Side-chain changes in a nanobody designed against CheD

The target was the probable chemoreceptor glutamine deamidase CheD from Pararhodospirillum, possibly a single domain of it: MIPMTNDPTISRRRVVDPRTGSTLIRLQRSEHHVSRVLSEVLSCEIAACVALCVHDGQRSLGGMMSVLLPARSQDAMVSAACERYGVHVLERLFIDLERAGGRRTRLEARLYGGAERDPADLSAGPRTVALIERVLEEWGIVISEQDTGGLNVRRVQFSPVTGRARVSVLDEVRADQILLQEVRRAPVLMHGPSGTIEVYE

The starting binder was a nanobody of 113 residues: QVQLQESGGGLVQPGGSLRLSCAASGTIISSNNMGWYRQAPGKERELVASITKGGFLIYAESVEGRFTISRDNVKNTLYLQMNSLKPEDTAMYYCRDVYGPSWGQGTQVTVSS

Co-folded model of the target and the binder:
């Protein structure tokens, strides 16, 4: 199989909804996508992961990301590396947003997920929500809607062009599958050449 | 009311095997998300393996391929089969309803030559 691309748009799962003609682009843990295409809908199914949706209403564009911090550690170096990882995932979304013509000063954010469902660390979802809230506050980005925490496993569908979102709660059979996928995509901690701890996808 | 009792720990040589059991009362193992956790002296408690209510299996990377979580609905018992044991597997092992407040008392596993 010759890989035909390192194009980020081709690495996403795309499905056309036959009812509406919309293209559904599915995101998983640590993935993001920016779109200016009216017919594109970004989707993720998240248990402990947190979905961040952002919209620039003046430019009619937006993006979505999904992220979950690793399990909590009492080791301060590990804890710091995990926060740098979370900030890095956020920064990747915003870099692509700016490349598409968006501006941080015009963004409105929506935040979903972060359930207490990670069996390795039930606080991981809530801690990820808290990190994103802190970063958005520091960047001056308003959160206009938030549905986070608890035990719900959610499907989020977001229109980047219109800024509209739909959130559905999933049944426990689907929730189990989503939890397994989140666990399988956990980032890796490694010691760097200088003795620093780094988080890798 | 919910009681979880671990057993099956012991001293074993590297490369050996043990099977841990967790007998439950006041709850039904197959109706809950159940897990095995471990804590070595001076270290944080960590997930080893869990089984969801729907039967999906989750393993820590450090034990995948060597450990198997399972349950017996007739005996209302959770199991952890541990093969190819290593010194770093030495810890107190606990069973738990993942989302519940209850922990068992733990069973010690020591892997030493």
């Amino acid at each position: 199989m010759i890989p035909m691309t390192n194009d980020p748009t081709i690495s996403r799962r795309r499905v056309v909804d036959p009812r509406t003609g919309s293209t559904l682009i599915r995101l998983q843990r640590s993935e993001h996508h920016v779109s200016r295409v009216l017919s594109e809908v970004l989707s993720c199914e998240i248990a402990a992961c947190v979905a961040l949706c952002v919209h620039d209403g003046q430019r009619s564009l937006g993006g979505m990301m999904s992220v979950l911090l690793p399990a909590r550690s009492q080791d301060a170096m590990v804890s710091a590396a995990c926060e740098r990882y979370g900030v890095h995932v956020l920064e990747r979304l915003f870099i692509d947003l700016e490349r598409a013509g968006g501006r941080r000063t015009r963004l409105e954010a929506r935040l979903y997920g972060g359930a207490e469902r990670d069996p390795a660390d039930l606080s991981a979802g809530p801690r990820t929500v808290a990190l994103i809230e802190r970063v958005l506050e520091e960047w001056g980005i308003v959160i206009s809607e938030q549905d986070t925490g608890g035990l719900n496993v959610r499907r989020v569908q977001f229109s980047p062009v219109t800024g509209r979102a739909r959130v559905s709660v999933l049944d426990e059979v689907r929730a189990d599958q989503i939890l397994l996928q989140e666990v399988r995509r956990a980032p890796v901690l490694m010691h760097g050449p200088s003795g620093t701890i780094e988080v890798y996808e | 009311q919910v009681q979880l009792q671990e057993s099956g720990g012991g001293l074993v040589q590297p490369g050996g095997s043990l099977r841990l059991s967790c007998a439950a009362s006041g709850t039904i193992i197959s109706s809950n998300n159940m897990g095995w956790y471990r804590q070595a002296p001076g270290k944080e408690r960590e997930l080893v393996a869990s089984i969801t209510k729907g039967g999906f299996l989750i393993y820590a990377e450090s034990v995948e391929g060597r450990f198997t979580i399972s349950r017996d609905n007739v005996k209302n018992t959770l199991y952890l089969q541990m093969n190819s044991l290593k010194p770093e597997d030495t810890a107190m092992y606990y069973c738990r309803d993942v989302y519940g407040p209850s922990w068992g008392q733990g069973t010690q596993v020591t892997v030493s030559s």

Both chains are numbered sequentially, with no antibody numbering scheme. All structures and effects on binding came from computational prediction, and none was measured.

The site centered on a target loop running from Glu116 to Leu122 and a helical stretch from Glu172 to Arg184. In the starting model, binder Tyr37, Leu47 and Val98 surrounded target Pro119, while Tyr99 of CDR3 met target Arg117 and Leu122. CDR2 lay along the helical surface through Thr52, Gly54, Phe56 and Ile58, and framework Glu44 reached target Ser73 and Gln74. Each mutant was made from, and compared with, the best design up to that point, called the parent sequence.

K53R+L57P was predicted to diminish binding. In the parent, binder Lys53 only grazed target Glu172 and Asp176, and Leu57 only grazed Leu180, yet the mutant could not be placed on the target with confidence. Proline restricts the backbone and might have disturbed its contacting neighbors, Phe56 and Ile58, but the effects of the two changes could not be separated.

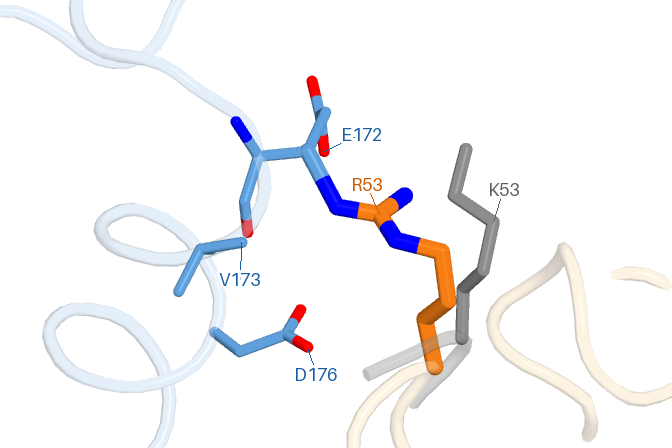
K53R near target Glu172, Val173 and Asp176, with the old side chain in gray, the new one in orange and target residues in blue. Throughout, dashed lines are the polar contacts of just the one model drawn; the text counts only contacts that most of the models share.

G54R was computed to be strongly unfavorable. The backbone of binder Gly54 had formed a hydrogen bond with target Asp176, and with arginine there no reliable complex emerged. A positive side chain might seem suited to this acidic patch, but charge alone was evidently insufficient in this sequence.

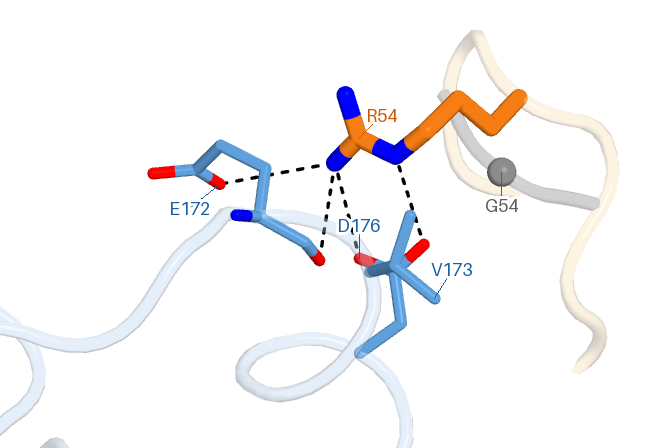
G54R beside target Glu172, Val173 and Asp176.

G54A+Y99R came out far behind in the prediction. Besides altering Gly54, it removed binder Tyr99, which had formed hydrogen bonds with the backbone and side chain of target Arg117 and rested against Arg117 and Leu122. Contacts with both the helix and the loop were thus at stake, and the uncertain model did not show which change mattered more.

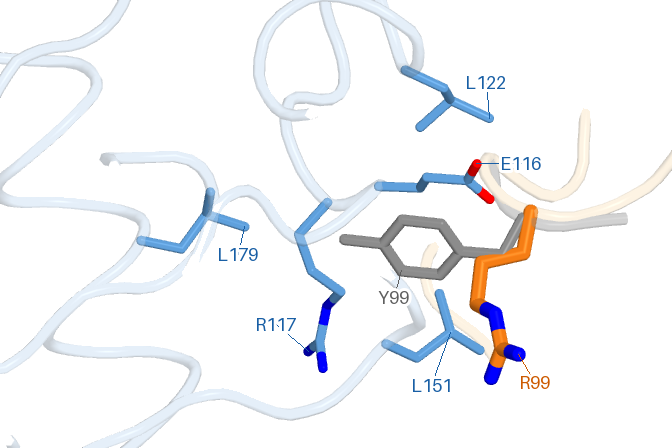
Y99R laid onto the parent pose, near target Glu116, Arg117 and Leu122.

With S50V, the modelled interaction got stronger. Binder Ser50 had hardly reached target Pro119, whereas valine sat against it. The proline ring is nonpolar, so a small branched hydrocarbon probably covered it better than a hydroxyl group could. Nearby, target Leu180 exchanged its contact with binder Phe56 for one with Ile58. This mutant became the parent sequence.

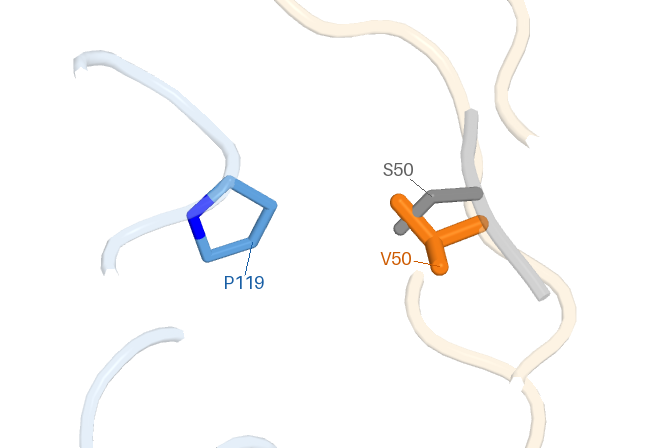
S50V next to target Pro119.

I58T+Y99W was predicted to be severely damaging. Binder Ile58 had nestled against target Leu179, Leu180 and Val183, a hydrophobic patch to which threonine offered less carbon and a polar hydroxyl. Tryptophan kept position 99 aromatic but lacked the tyrosine hydroxyl. Either change could have contributed, and the mutant had no dependable binding geometry to inspect.

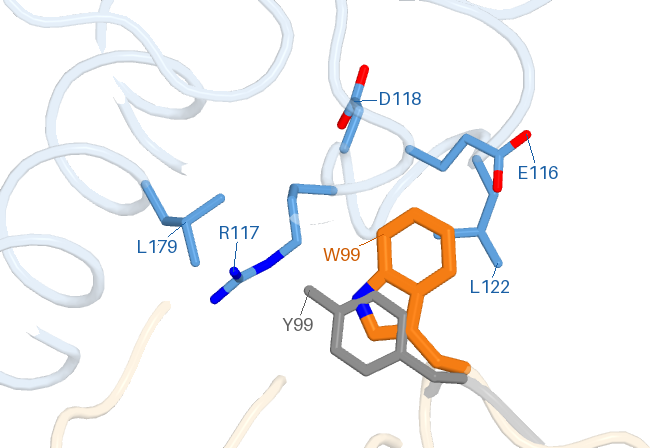
Y99W superimposed on the parent pose, near target Glu116, Arg117 and Leu122.

F56W came out behind in the prediction. Tryptophan lay against target Asp176 and Gln177, just as binder Phe56 had. The larger ring found no new partner, and the contacts did not explain the decline.

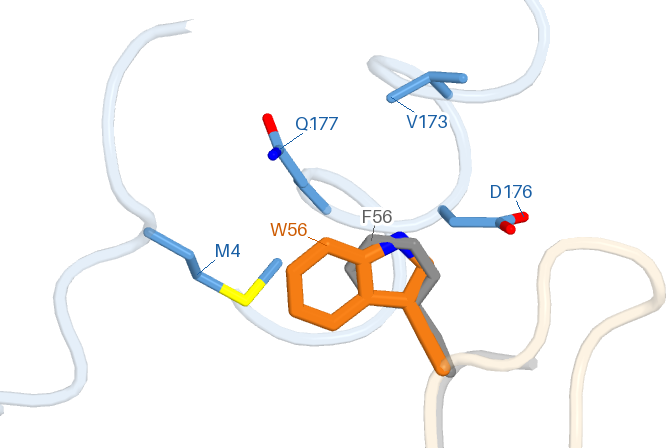
F56W with target Met4, Val173, Asp176 and Gln177.

For G54I+Y99A, the modelled interaction got much weaker. Binder Gly54, by now only lightly touching target Asp176, gave way to a bulky nonpolar group beside an acidic residue. Alanine at position 99 was too short to reproduce the side-chain contacts of tyrosine with target Arg117 and Leu122. Both were plausible liabilities, though the docking was too uncertain to distinguish them.

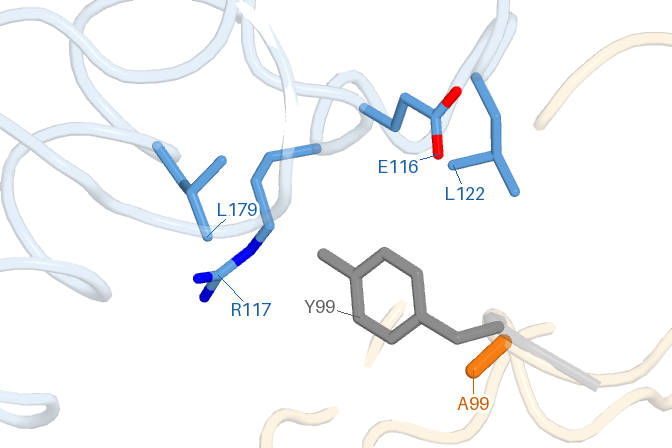
Y99A placed on the parent pose, near target Glu116, Arg117 and Leu122.

G54R+Y99R was predicted to boost binding. Where binder Gly54 had made only slight contact with target Asp176, Arg54 lay against Glu172. Arg99 gave up the tyrosine's contacts with target Arg117, formed a salt bridge and a backbone hydrogen bond with Glu116, and stayed against Leu122. Binder Leu47 also gained target Val183 and Phe56 regained Leu180, while Glu44 lost its hydrogen bond to the backbone of Gln74.

Each arginine thus had an acidic partner, although each had appeared earlier in a mutant that scored poorly. They may have depended on each other, on Val50, or on both, so neither could be credited alone. The pair was carried into the parent sequence.

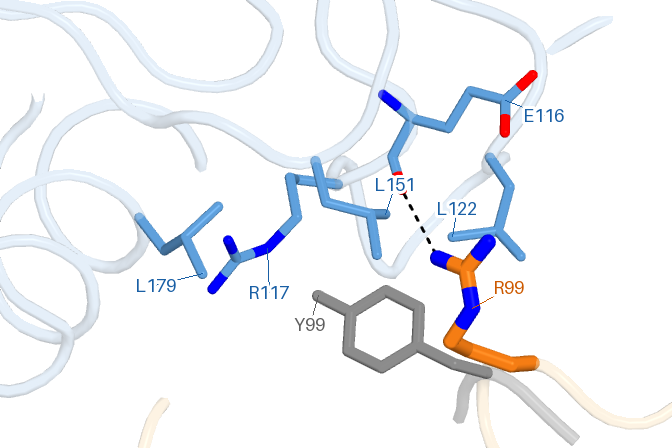
Y99R among target Glu116, Arg117, Leu122 and Leu151.

I58T, now on its own, was computed to be highly unfavorable. Isoleucine had covered target Leu179, Leu180 and Val183, and with threonine the model no longer settled on a convincing complex. Both residues branch at the beta carbon, so the loss most likely reflected the smaller size and greater polarity of threonine against a hydrophobic surface.

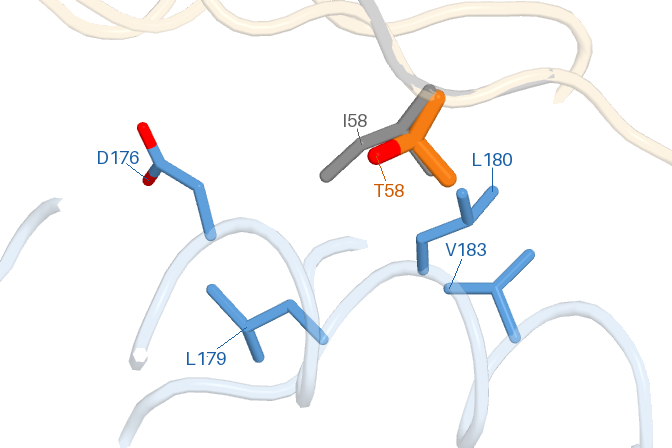
I58T laid onto the parent pose, facing target Leu179, Leu180 and Val183.

S31T+N32K was predicted to be tolerated, with essentially no change in binding. Neither of these CDR1 positions made steady contact with the target before or after, which fitted the neutral result. The parent sequence was retained.

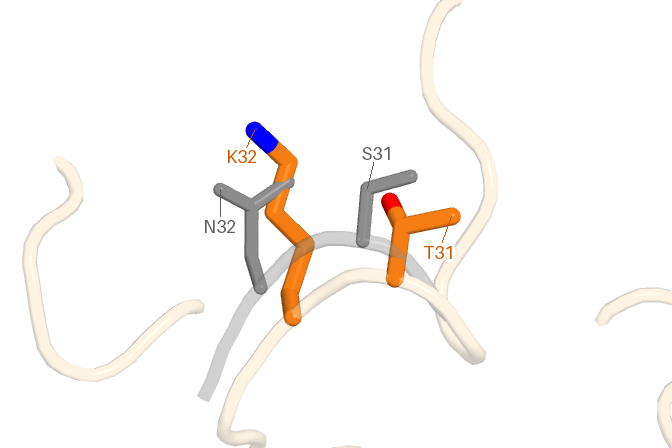
S31T and N32K, with no target residue close enough to be drawn.

V98F was predicted to diminish binding sharply. Binder Val98 had rested against target Pro119, and the phenylalanine mutant yielded no trustworthy pose. With Tyr37, Leu47 and Val50 also gathered around that proline, there may have been too little room for an aromatic ring.

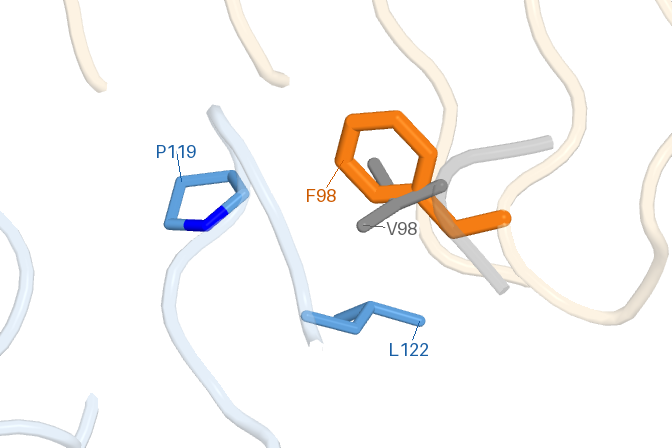
V98F superimposed on the parent pose, beside target Pro119 and Leu122.

N32K+Y59F came out ahead in the prediction. Binder position 32 still had no steady target contact. Phe59, like the tyrosine before it, only brushed target Leu180 and Val183, and it now brushed Arg184 as well. Elsewhere, binder Glu44 gained contact with target Val78, and Arg54 came close to the like-charged Arg117. These shifts did not clearly explain the gain. The earlier neutral result with N32K pointed tentatively to Y59F, but that change was not tested alone. Both entered the parent sequence.

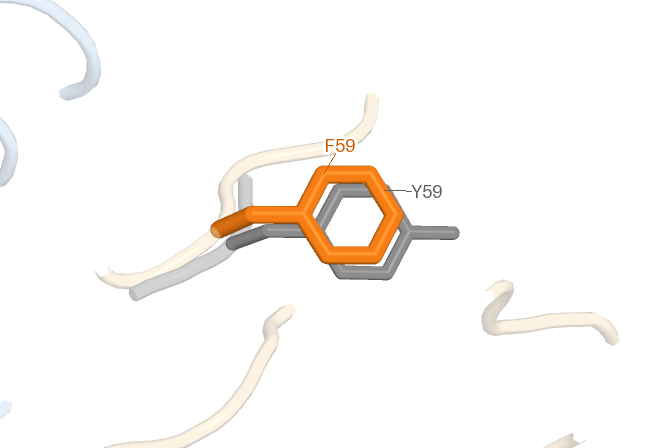
Y59F, with no target residue near enough to be shown.

L57Y+V98Y was computed to be very unfavorable. Binder Leu57 had been at the fringe of target Leu180, whereas Val98 directly contacted Pro119. No well-defined complex was obtained. Crowding by another aromatic ring at position 98 would agree with the V98F result, although L57Y may have contributed.

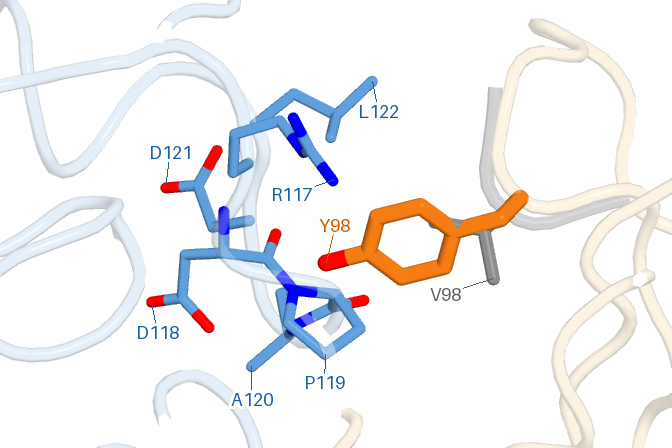
V98Y placed on the parent pose, along the target loop from Arg117 to Leu122.

V98L also made the modelled interaction much weaker. The valine contact with target Pro119 gave way to an arrangement that could not be predicted reliably. Leucine is hydrophobic too, but it is longer and branches farther from the backbone, which suggested that this position was selective for shape.

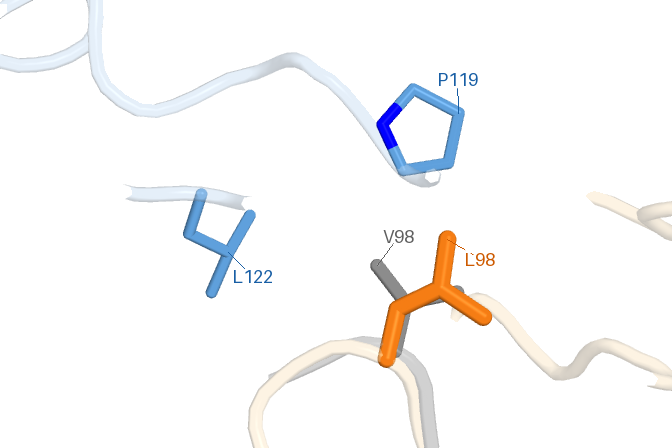
V98L laid onto the parent pose, beside target Pro119 and Leu122.

K32H+R99H fell far behind in the prediction. Binder position 32 remained out of steady contact. Arg99 had held a hydrogen bond to the backbone of target Glu116 and lain against Leu122, but His99 only skimmed Glu116, Arg117 and Leu122. Binder Arg54 lost a salt bridge with target Glu172, moved away from Arg117 and met Val173, while Glu44 lost Val78. The shorter, mostly uncharged histidine at position 99 was the likelier cause, though it was not isolated.

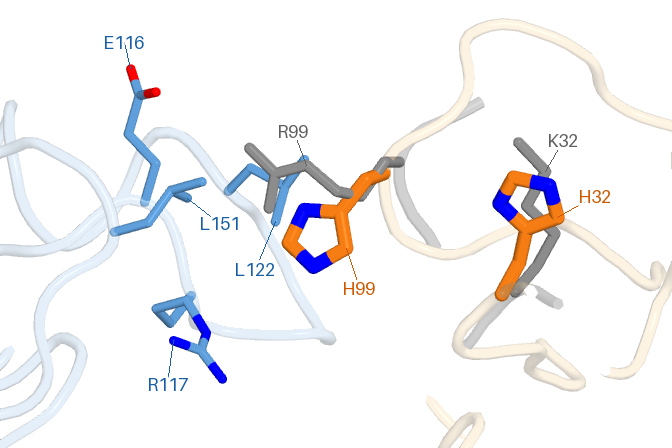
R99H and K32H, shown with target Glu116, Arg117, Leu122 and Leu151.

V50S+T52S was predicted to be heavily damaging, and its position on the target was left uncertain. The first change undid the valine contact with target Pro119. The second removed a methyl group from binder Thr52, which had both touched and hydrogen-bonded to target Asp176. Serine kept a hydroxyl, so lost packing at one or both positions was a reasonable interpretation.

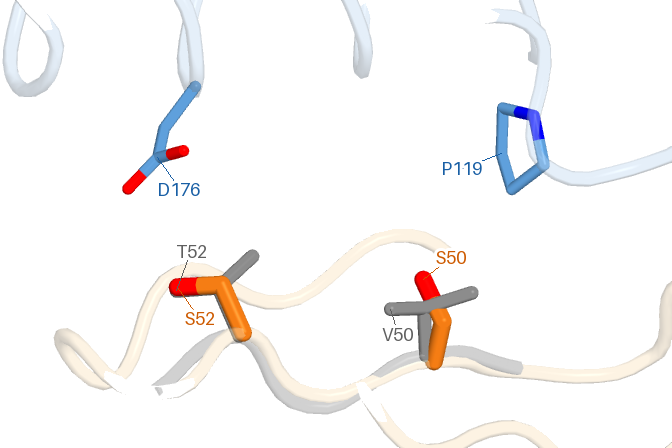
T52S and V50S superimposed on the parent pose, with target Asp176 and Pro119.

I58V+V98A was computed to be markedly unfavorable. Both changes shortened hydrophobic binder side chains, one facing target Leu179, Leu180 and Val183 and the other facing Pro119. They may have left gaps at both patches, but without a credible model of the complex neither could be singled out.

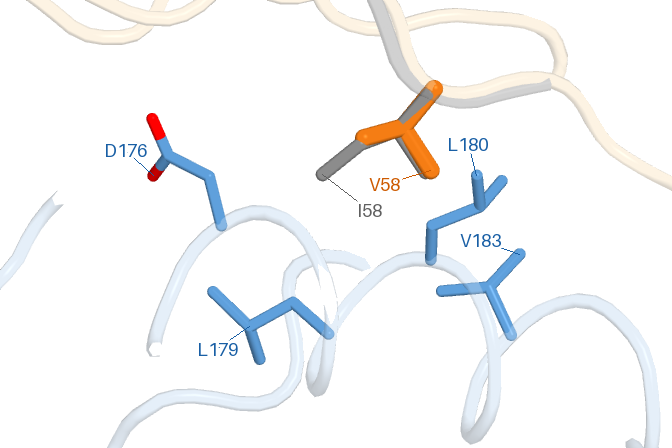
I58V placed on the parent pose, near target Asp176, Leu179, Leu180 and Val183.

The best design overall carried N32K+S50V+G54R+Y59F+Y99R and came out far ahead of the starting nanobody in the prediction. Its interface was modelled with confidence and included salt bridges from binder Arg54 to target Glu172 and Asp176, and from binder Glu64 to target Arg184.

Its sequence was: QVQLQESGGGLVQPGGSLRLSCAASGTIISSKNMGWYRQAPGKERELVAVITKRGFLIFAESVEGRFTISRDNVKNTLYLQMNSLKPEDTAMYYCRDVRGPSWGQGTQVTVSS

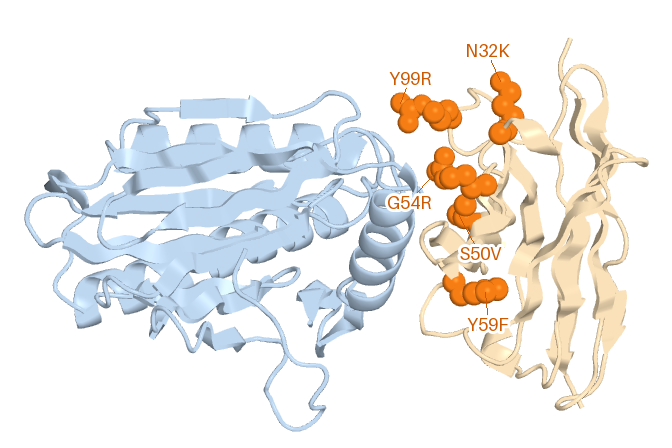
The whole final complex, with the target in pale blue, the binder in pale orange and the side chains that differ from the start as orange spheres.

The predictions favored closely fitted hydrophobic side chains at two patches on CheD. Target Pro119 was best served by valine at binder positions 50 and 98, alongside Leu47 and a hydrogen bond from Tyr37 to its backbone. Target Leu179, Leu180 and Val183 were best served by Ile58, with Phe56 beside it. Around these patches, the favored design offered Thr52 as a hydrogen-bond partner for target Asp176, Arg54 for the acidic Glu172 and Asp176, and Arg99 to reach the Glu116 backbone and Leu122. The arginines were favored only as a pair, in a sequence that already had Val50.

The predictions argued against larger side chains at binder positions 56 and 98 and against the smaller, polar threonine at 58. Less directly, they also argued against trimming positions 50, 52 and 98 or placing alanine, histidine or tryptophan at 99. CDR1 positions 31 and 32 made no steady target contact and appeared to offer the most freedom.